# Minibinder design against response regulator PleD

The target is response regulator PleD from Pirellulaceae, possibly a single domain of it.

Target sequence: MNDIHRPAITALHKKEEDVCIAAKPTLPSKSTARPVGETSILIVEDDEAIRIGTQMRIAQKGYQTITAIDGWEGWEMATERLPDLILMDIRMPRMDGLTALAKLKQNQRTMAIPVVIVSASPGDQNNALESGAEYFLRKPYAHEHLFEILSTALTQQEN

Starting binder sequence: SLSMSDYLSKEDQEIYEKFVKEYIAKGMDADDISDKVVEELRKNNPEISESTGEFIFYLIYEYLQ

Co-folded model of the target and the binder:
């Protein structure tokens, strides 16, 4: 349903109509269910520079961070560590992000963890959302929009 | 690998060093410096990749620590 909008040329921050949020419309929440310092984010990215840069920016916001270099390691780390959110690129060797996403959503221990799929290709949006991703983030994106999606996804958890 | 020569040509390294020195002297933070340095690099090489941009951010962030 929420997959009807094609991501534009740029990150989600550029145009309201180009923001593709799969699950529910959300309002900003001032919920303090979990302090940022107790919230863990798993970053699944095969490019070393992108993985480190993303981790550093997210950690600067106070989140705990875990990294994985492909979908297989991402699935393993998510199952073992049960992060509060998974930020996962699609294009990775060995196991791509859509395959890892499917495995995460088929596992009762991890299926409730919100997954933000990241891709440079607008054509990936429908597949990601249909496979259970809660959010789709088109590259390139403004880091403020990443942080907004992280905050939104984390406040939508009932627990 | 996070090596300078893997991400930046010799010419681009010279551009990086020139502008990073200037922007640090102005007291800019790592996010702003990396964005402006990438902007300058793209004037010479419009195809600067996301990977290179994040490498530049990493270098600047580590230096400012």
């Amino acid at each position: 349903m929420n997959d009807i909008h094609r991501p534009a040329i740029t990150a989600l921050h550029k145009k309201e109509e180009d923001v593709c949020i799969a699950a529910k419309p959300t309002l900003p929440s001032k919920s303090t269910a979990r302090p940022v310092g107790e919230t863990s984010i798993l970053i699944v990215e095969d490019d070393e520079a992108i993985r480190i840069g993303t981790q550093m920016r997210i950690a600067q916001k106070g989140y705990q961070t875990i990294t994985a270099i492909d979908g297989w390691e991402g699935w393993e780390m998510a199952t073992e560590r049960l992060p509060d959110l998974i930020l996962m690129d699609i294009r990775m060797p060995r196991m791509d992000g859509l395959t890892a996403l499917a495995k995460l959503k088929q596992n009762q221990r991890t299926m409730a963890i919100p997954v933000v799929i990241v891709s440079a290709s607008p054509g990936d949006q429908n597949n990601a959302l249909e496979s259970g991703a809660e959010y789709f983030l088109r590259k390139p994106y403004a880091h403020e929009h990443l942080f907004e999606i992280l905050s939104t996804a984390l406040t939508q958890q009932e627990n | 690998s996070l090596s300078m020569s893997d991400y930046l040509s010799k010419e681009d390294q010279e551009i990086y060093e020139k502008f990073v020195k200037e922007y640090i002297a102005k007291g800019m933070d790592a996010d702003d410096i990396s964005d402006k340095v990438v902007e300058e690099l793209r004037k010479n090489n419009p195809e600067i990749s996301e990977s290179t941009g994040e490498f530049i951010f990493y270098l600047i962030y580590e230096y400012l620590q």

All structures and binding effects here are computed predictions, not laboratory measurements.

## Around target Arg57 and Gln60

The first variant changes binder lysine 21 to alanine and aspartate 31 to asparagine. Lys21, in helix 1, has no steady target contact; Asp31, in helix 2, forms a salt bridge with target Arg57. The predicted effect on affinity is strongly detrimental, and the starting design remains the incumbent. No reliable pose emerges, so either mutation could be responsible.

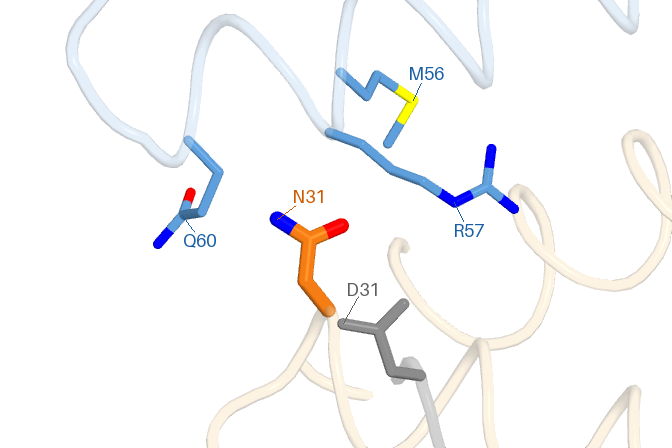
Aspartate 31 to asparagine near target Met56, Arg57 and Gln60, with the old side chain gray, the new one orange and target residues blue. Dashes in these pictures mark polar contacts in a single prediction; the text goes by what most predictions agree on, which may be fewer bonds.

The next variant pairs aspartate 31 to asparagine with tyrosine 61 to glutamine in helix 3, where the ring packs against target Met56 and Gln60. Predicted affinity increases, and this becomes the incumbent, carrying both mutations forward. Asn31 trades its salt bridge for a hydrogen bond to target Gln60. Gln61 also hydrogen-bonds to Gln60 while still touching Met56. Amides both donate and accept hydrogen bonds, which plausibly suits a glutamine partner, though neither mutation can be credited alone.

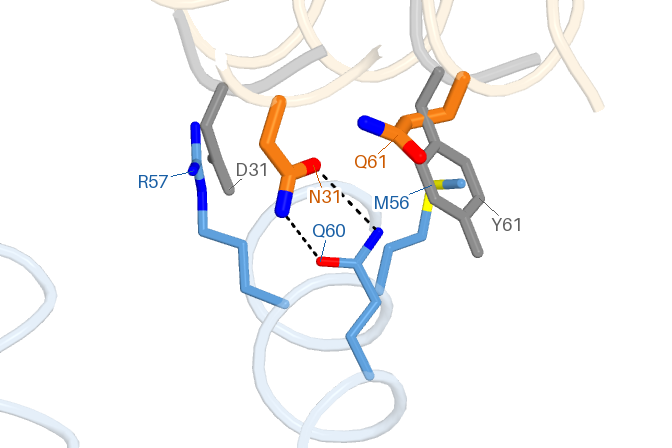
Tyrosine 61 to glutamine and aspartate 31 to asparagine, with target Met56, Arg57 and Gln60.

## Helix 3 and the target surface from Asp47 to Arg57

Lysine 21 to alanine now accompanies glutamate 54 to glycine. Unlike the noncontacting Lys21, binder Glu54 lies against target Ile50 and Gly53 and forms a salt bridge with Arg57. The model says the pair greatly weakens the interface. It finds no dependable pose. Glycine cannot supply the salt bridge and tends to destabilize helices, but Ala21 is also suspect, having appeared in the first variant.

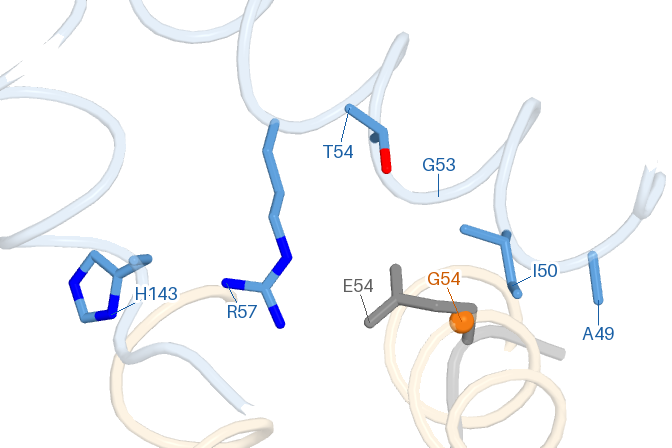
Glutamate 54 to glycine, with target Ile50, Gly53 and Arg57.

Another variant changes tyrosine 7 to arginine and serine 51 to glutamate. Binder Tyr7, in a loop, rests on target Ala49; Ser51 hydrogen-bonds to target Asp47 and touches Ile50. The result is predicted to be a much looser binder than the incumbent. Its placement is uncertain. Glutamate may repel Asp47, and arginine may be a poor cover for nonpolar Ala49.

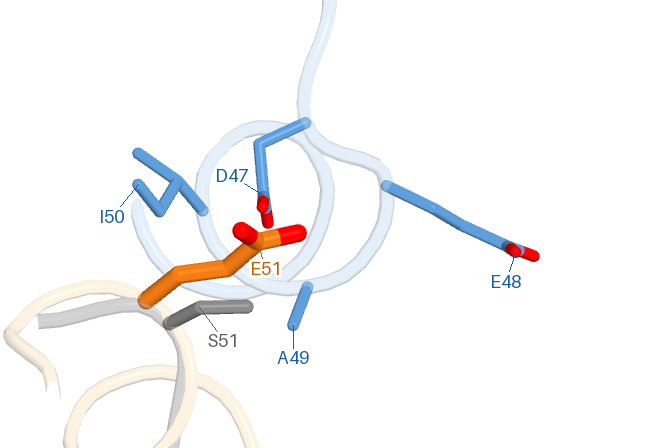
Serine 51 to glutamate, overlaid on the earlier pose near target Asp47 and Ile50.

Glutamate 54 to glycine, at the contact with target Arg57, is next combined with glutamate 62 to lysine. Binder Glu62 only grazes target Met56. The expected effect on affinity is severely detrimental. Again no pose is trustworthy, and Gly54 is the mutation shared with an earlier loss.

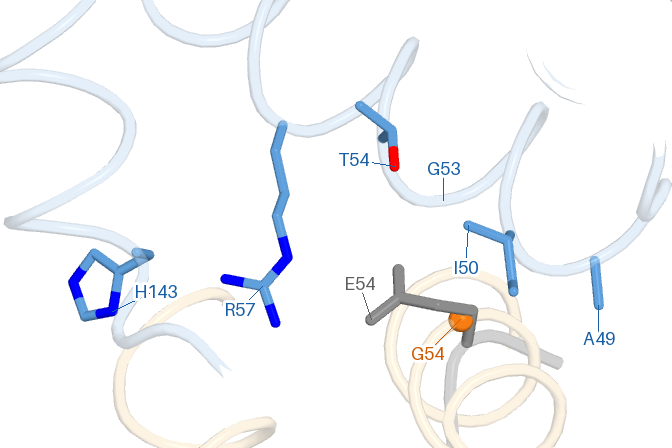
Glutamate 54 to glycine beside target Ile50, Gly53 and Arg57.

Glutamate 62 to lysine, at the fringe of target Met56, then comes with leucine 59 to alanine, a helix 3 position without steady target contact. Computed affinity rises, and both mutations enter the new incumbent. Neither new residue touches the target consistently, so contacts do not explain the gain. Lys62 is evidently acceptable here, which points to Gly54 in the preceding variant.

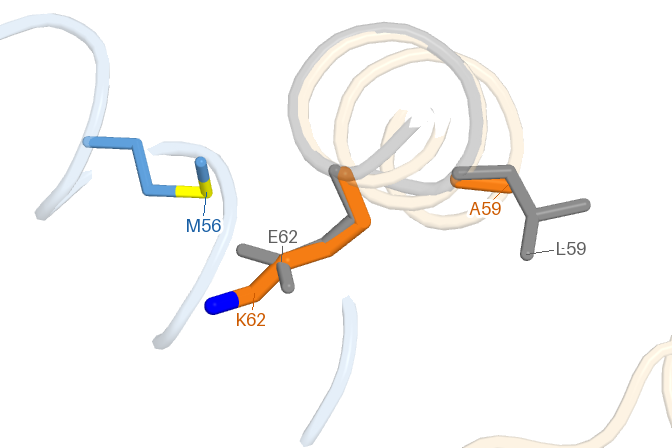
Glutamate 62 to lysine and leucine 59 to alanine, with target Met56.

The following variant joins tyrosine 16 to phenylalanine, a noncontacting position in helix 1, with glutamate 54 to glycine at the salt bridge to target Arg57. The model predicts a far weaker interface. Phe16 makes no steady contact, and Gly54 only brushes target Ala49, Ile50 and Gly53. Binder Asn31 gains a hydrogen bond to target Arg57 and packs against His143, to which binder Asp32 also hydrogen-bonds. However, binder Ser51 loses target Ile50, and Gln61 loses its bond to target Gln60. The new contacts apparently cannot replace the old ones.

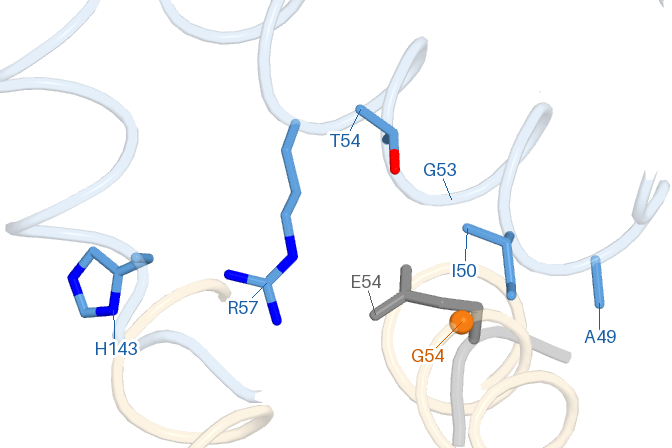
Glutamate 54 to glycine among target Ala49, Ile50, Gly53, Arg57 and His143.

Glutamate 17 to aspartate, also in helix 1 without steady target contact, is tried with the same glutamate 54 to glycine. This too is expected to bind much more loosely than the incumbent. Asp17 remains out of contact, Gly54 scarcely meets the target, and binder Asn31 again bonds to target Arg57. Such consistent losses with different partners suggest that the Glu54 side chain matters.

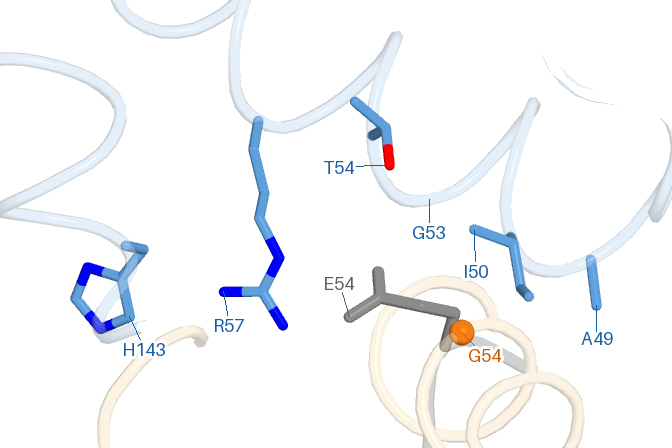
Glutamate 54 to glycine, with target Ala49, Ile50, Gly53 and Arg57.

The next mutations are glutamate 54 to histidine and glutamine 61 to asparagine, at the binder's polar links to target Arg57 and Gln60 respectively. The predicted effect on affinity is detrimental. His54 packs against target Ala49, Ile50, Gly53 and Thr54 but makes no salt bridge, while Asn61 keeps the Met56 contact and Gln60 hydrogen bond. Broader packing probably does not make up for the missing charge, though the shorter amide may contribute to the loss.

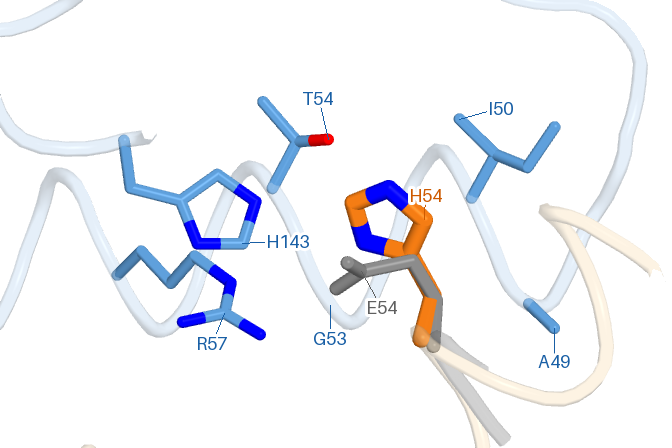
Glutamate 54 to histidine, with target Ala49, Ile50, Gly53, Thr54 and Arg57.

## The N-terminal loop and target Ala49

This variant changes leucine 2 to threonine and phenylalanine 55 to aspartate. Binder Leu2 nestles against target Glu48, Ala49 and Ile52, while Phe55, in helix 3, just reaches Ala49. Predicted affinity falls far below the incumbent's. The complex has no convincing pose. Threonine offers less nonpolar surface, and aspartate may put a charge in a hydrophobic setting.

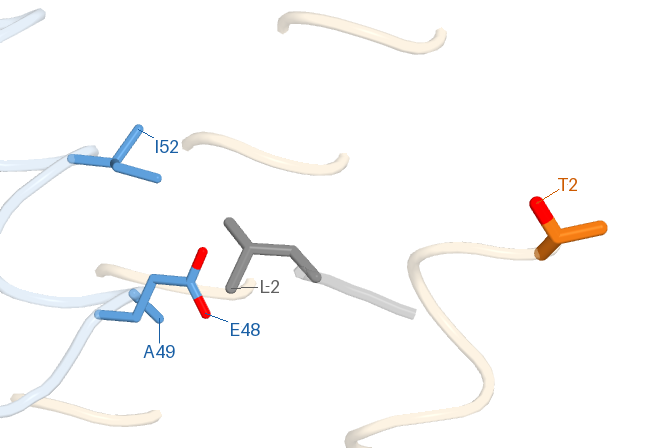
Leucine 2 to threonine, overlaid on the earlier pose with target Glu48, Ala49 and Ile52.

The same two residues flanking target Ala49 next stay hydrophobic: leucine 2 to methionine and phenylalanine 55 to leucine. The model says the interface weakens greatly. Met2 has no steady target contact. Binder Leu55 and Glu54 pack on target Ala49, and binder Asp35 gains a salt bridge to target Arg57. Meanwhile, binder Tyr7 leaves target Ala49, Ser51 leaves target Ile50, and Gln61 loses its bond to target Gln60. Side-chain shape seems to matter as well as hydrophobicity.

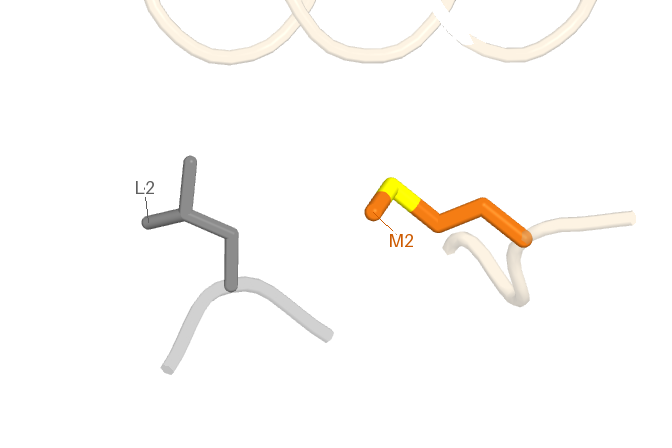
Leucine 2 to methionine, with the old binder overlaid on the new pose and no target residue near enough to draw.

## The contact face of helix 3

Serine 51 to threonine and glutamate 54 to glutamine alter the binder's partners for target Asp47 and Arg57, both of which also touch target Ile50. The pair is predicted to make a looser binder. Thr51 keeps the hydrogen bond and packs against Asp47 instead of Ile50. Gln54 retains its packing but offers Arg57 only a neutral hydrogen bond. Either the lost charge or the added methyl group could account for the decline.

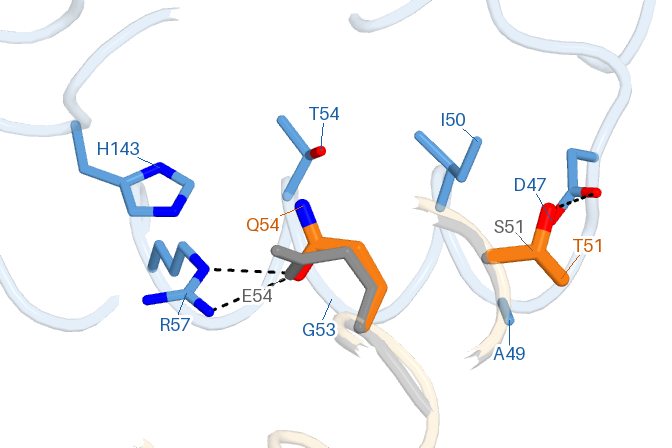
Glutamate 54 to glutamine and serine 51 to threonine near target Asp47, Ile50 and Arg57, with the old binder overlaid on the new pose.

Glutamate 54 to lysine reverses the charge facing target Arg57, while tyrosine 58 to arginine replaces a ring lying on target Ile52 and Met56. The computed effect on affinity is strongly detrimental. No credible pose results. Lysine probably repels Arg57, and arginine may sit poorly on that nonpolar patch.

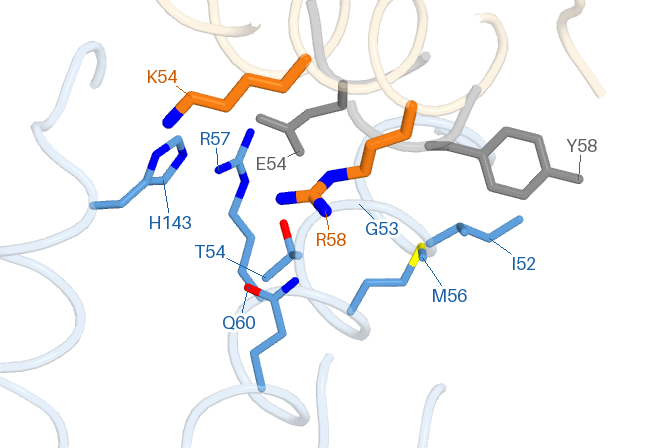
Glutamate 54 to lysine and tyrosine 58 to arginine, overlaid on the earlier pose with target Ile52, Met56 and Arg57.

Serine 51 to aspartate, opposite target Asp47, is paired with phenylalanine 57 to methionine. Binder Phe57 packs against target Gly53 and Arg57. Expected affinity drops sharply relative to the incumbent. The model cannot place the binder reliably. Aspartate could repel Asp47, and flexible methionine may cover the exposed backbone at Gly53 less well than a flat ring.

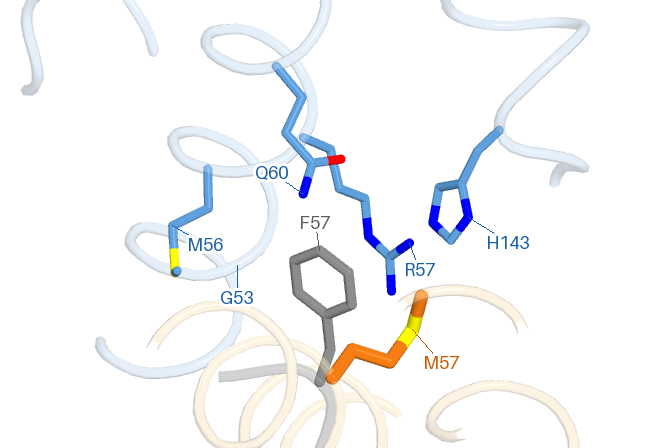
Phenylalanine 57 to methionine, overlaid on the earlier pose with target Gly53 and Arg57.

Glutamate 54 to glutamine and phenylalanine 57 to tryptophan change two binder residues that both contact target Gly53 and Arg57. The model predicts a much weaker interface. The pose is unresolved. Gln54 accompanied a smaller loss earlier, so the bulkier ring may add a problem of fit.

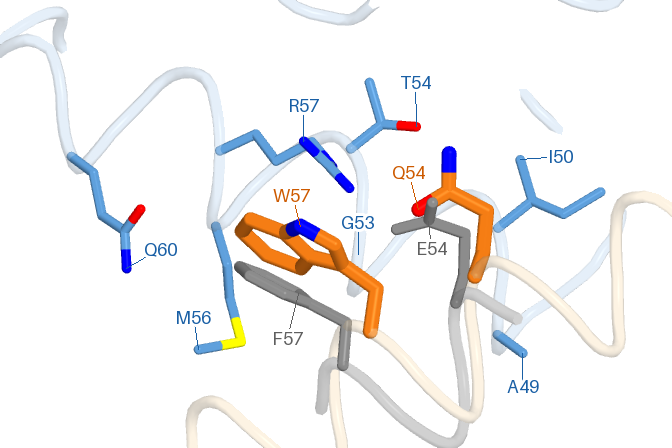
Glutamate 54 to glutamine and phenylalanine 57 to tryptophan, with target Ile50, Gly53 and Arg57.

Serine 1 to arginine comes with serine 51 to tryptophan. Binder Ser1 hydrogen-bonds to target Glu48 through a backbone contact, and Ser51 sits against target Asp47 and Ile50. The pair is expected to give a far looser binder. No dependable pose is found. Tryptophan may crowd a site suited to a small hydroxyl, while the role of Arg1 is unknown.

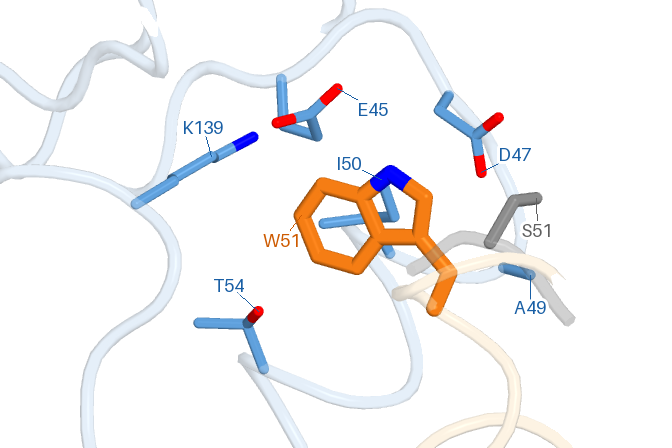
Serine 51 to tryptophan, overlaid on the earlier pose with target Asp47, Ile50 and Lys139.

## The complete interface

The best design carries aspartate 31 to asparagine, leucine 59 to alanine, tyrosine 61 to glutamine and glutamate 62 to lysine. It is predicted to bind far better than the start, with a confidently modelled interface.

Final binder sequence: SLSMSDYLSKEDQEIYEKFVKEYIAKGMDANDISDKVVEELRKNNPEISESTGEFIFYAIQKYLQ

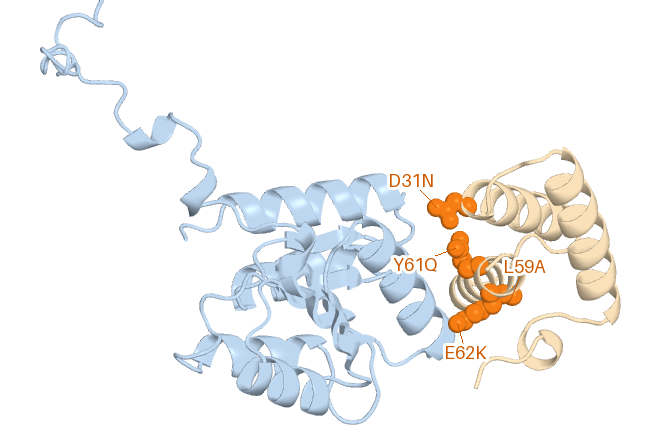
The final complex, with the target pale blue, the binder pale orange and the side chains that differ from the start as orange spheres.

The predictions favor a binder whose helix 3 lies along the target helix running from Glu48 to Gln60. The best-supported feature is glutamate at binder position 54, packing on target Ile50 and Gly53 and pairing with Arg57. Position 51 appears to need a small hydroxyl for target Asp47. Binder Glu50, never varied, adds a salt bridge to target Lys139.

Binder Phe57 and Tyr58 provide aromatic cover for target Gly53, Ile52 and Met56. At one end, binder Leu2 and Tyr7 cover target Ala49, with Phe55 nearby. At the other, amides at binder positions 31 and 61 are favored for target Gln60. Binder Ala59 and Lys62 are worth keeping together, although their benefit is unexplained.

Because mutations always come in pairs, individual preferences remain inferences. The predictions argue against removing or reversing the charge at binder position 54, putting acids or bulk at 51, reshaping Leu2 and Phe55 or Phe57, and placing charges on the nonpolar contacts.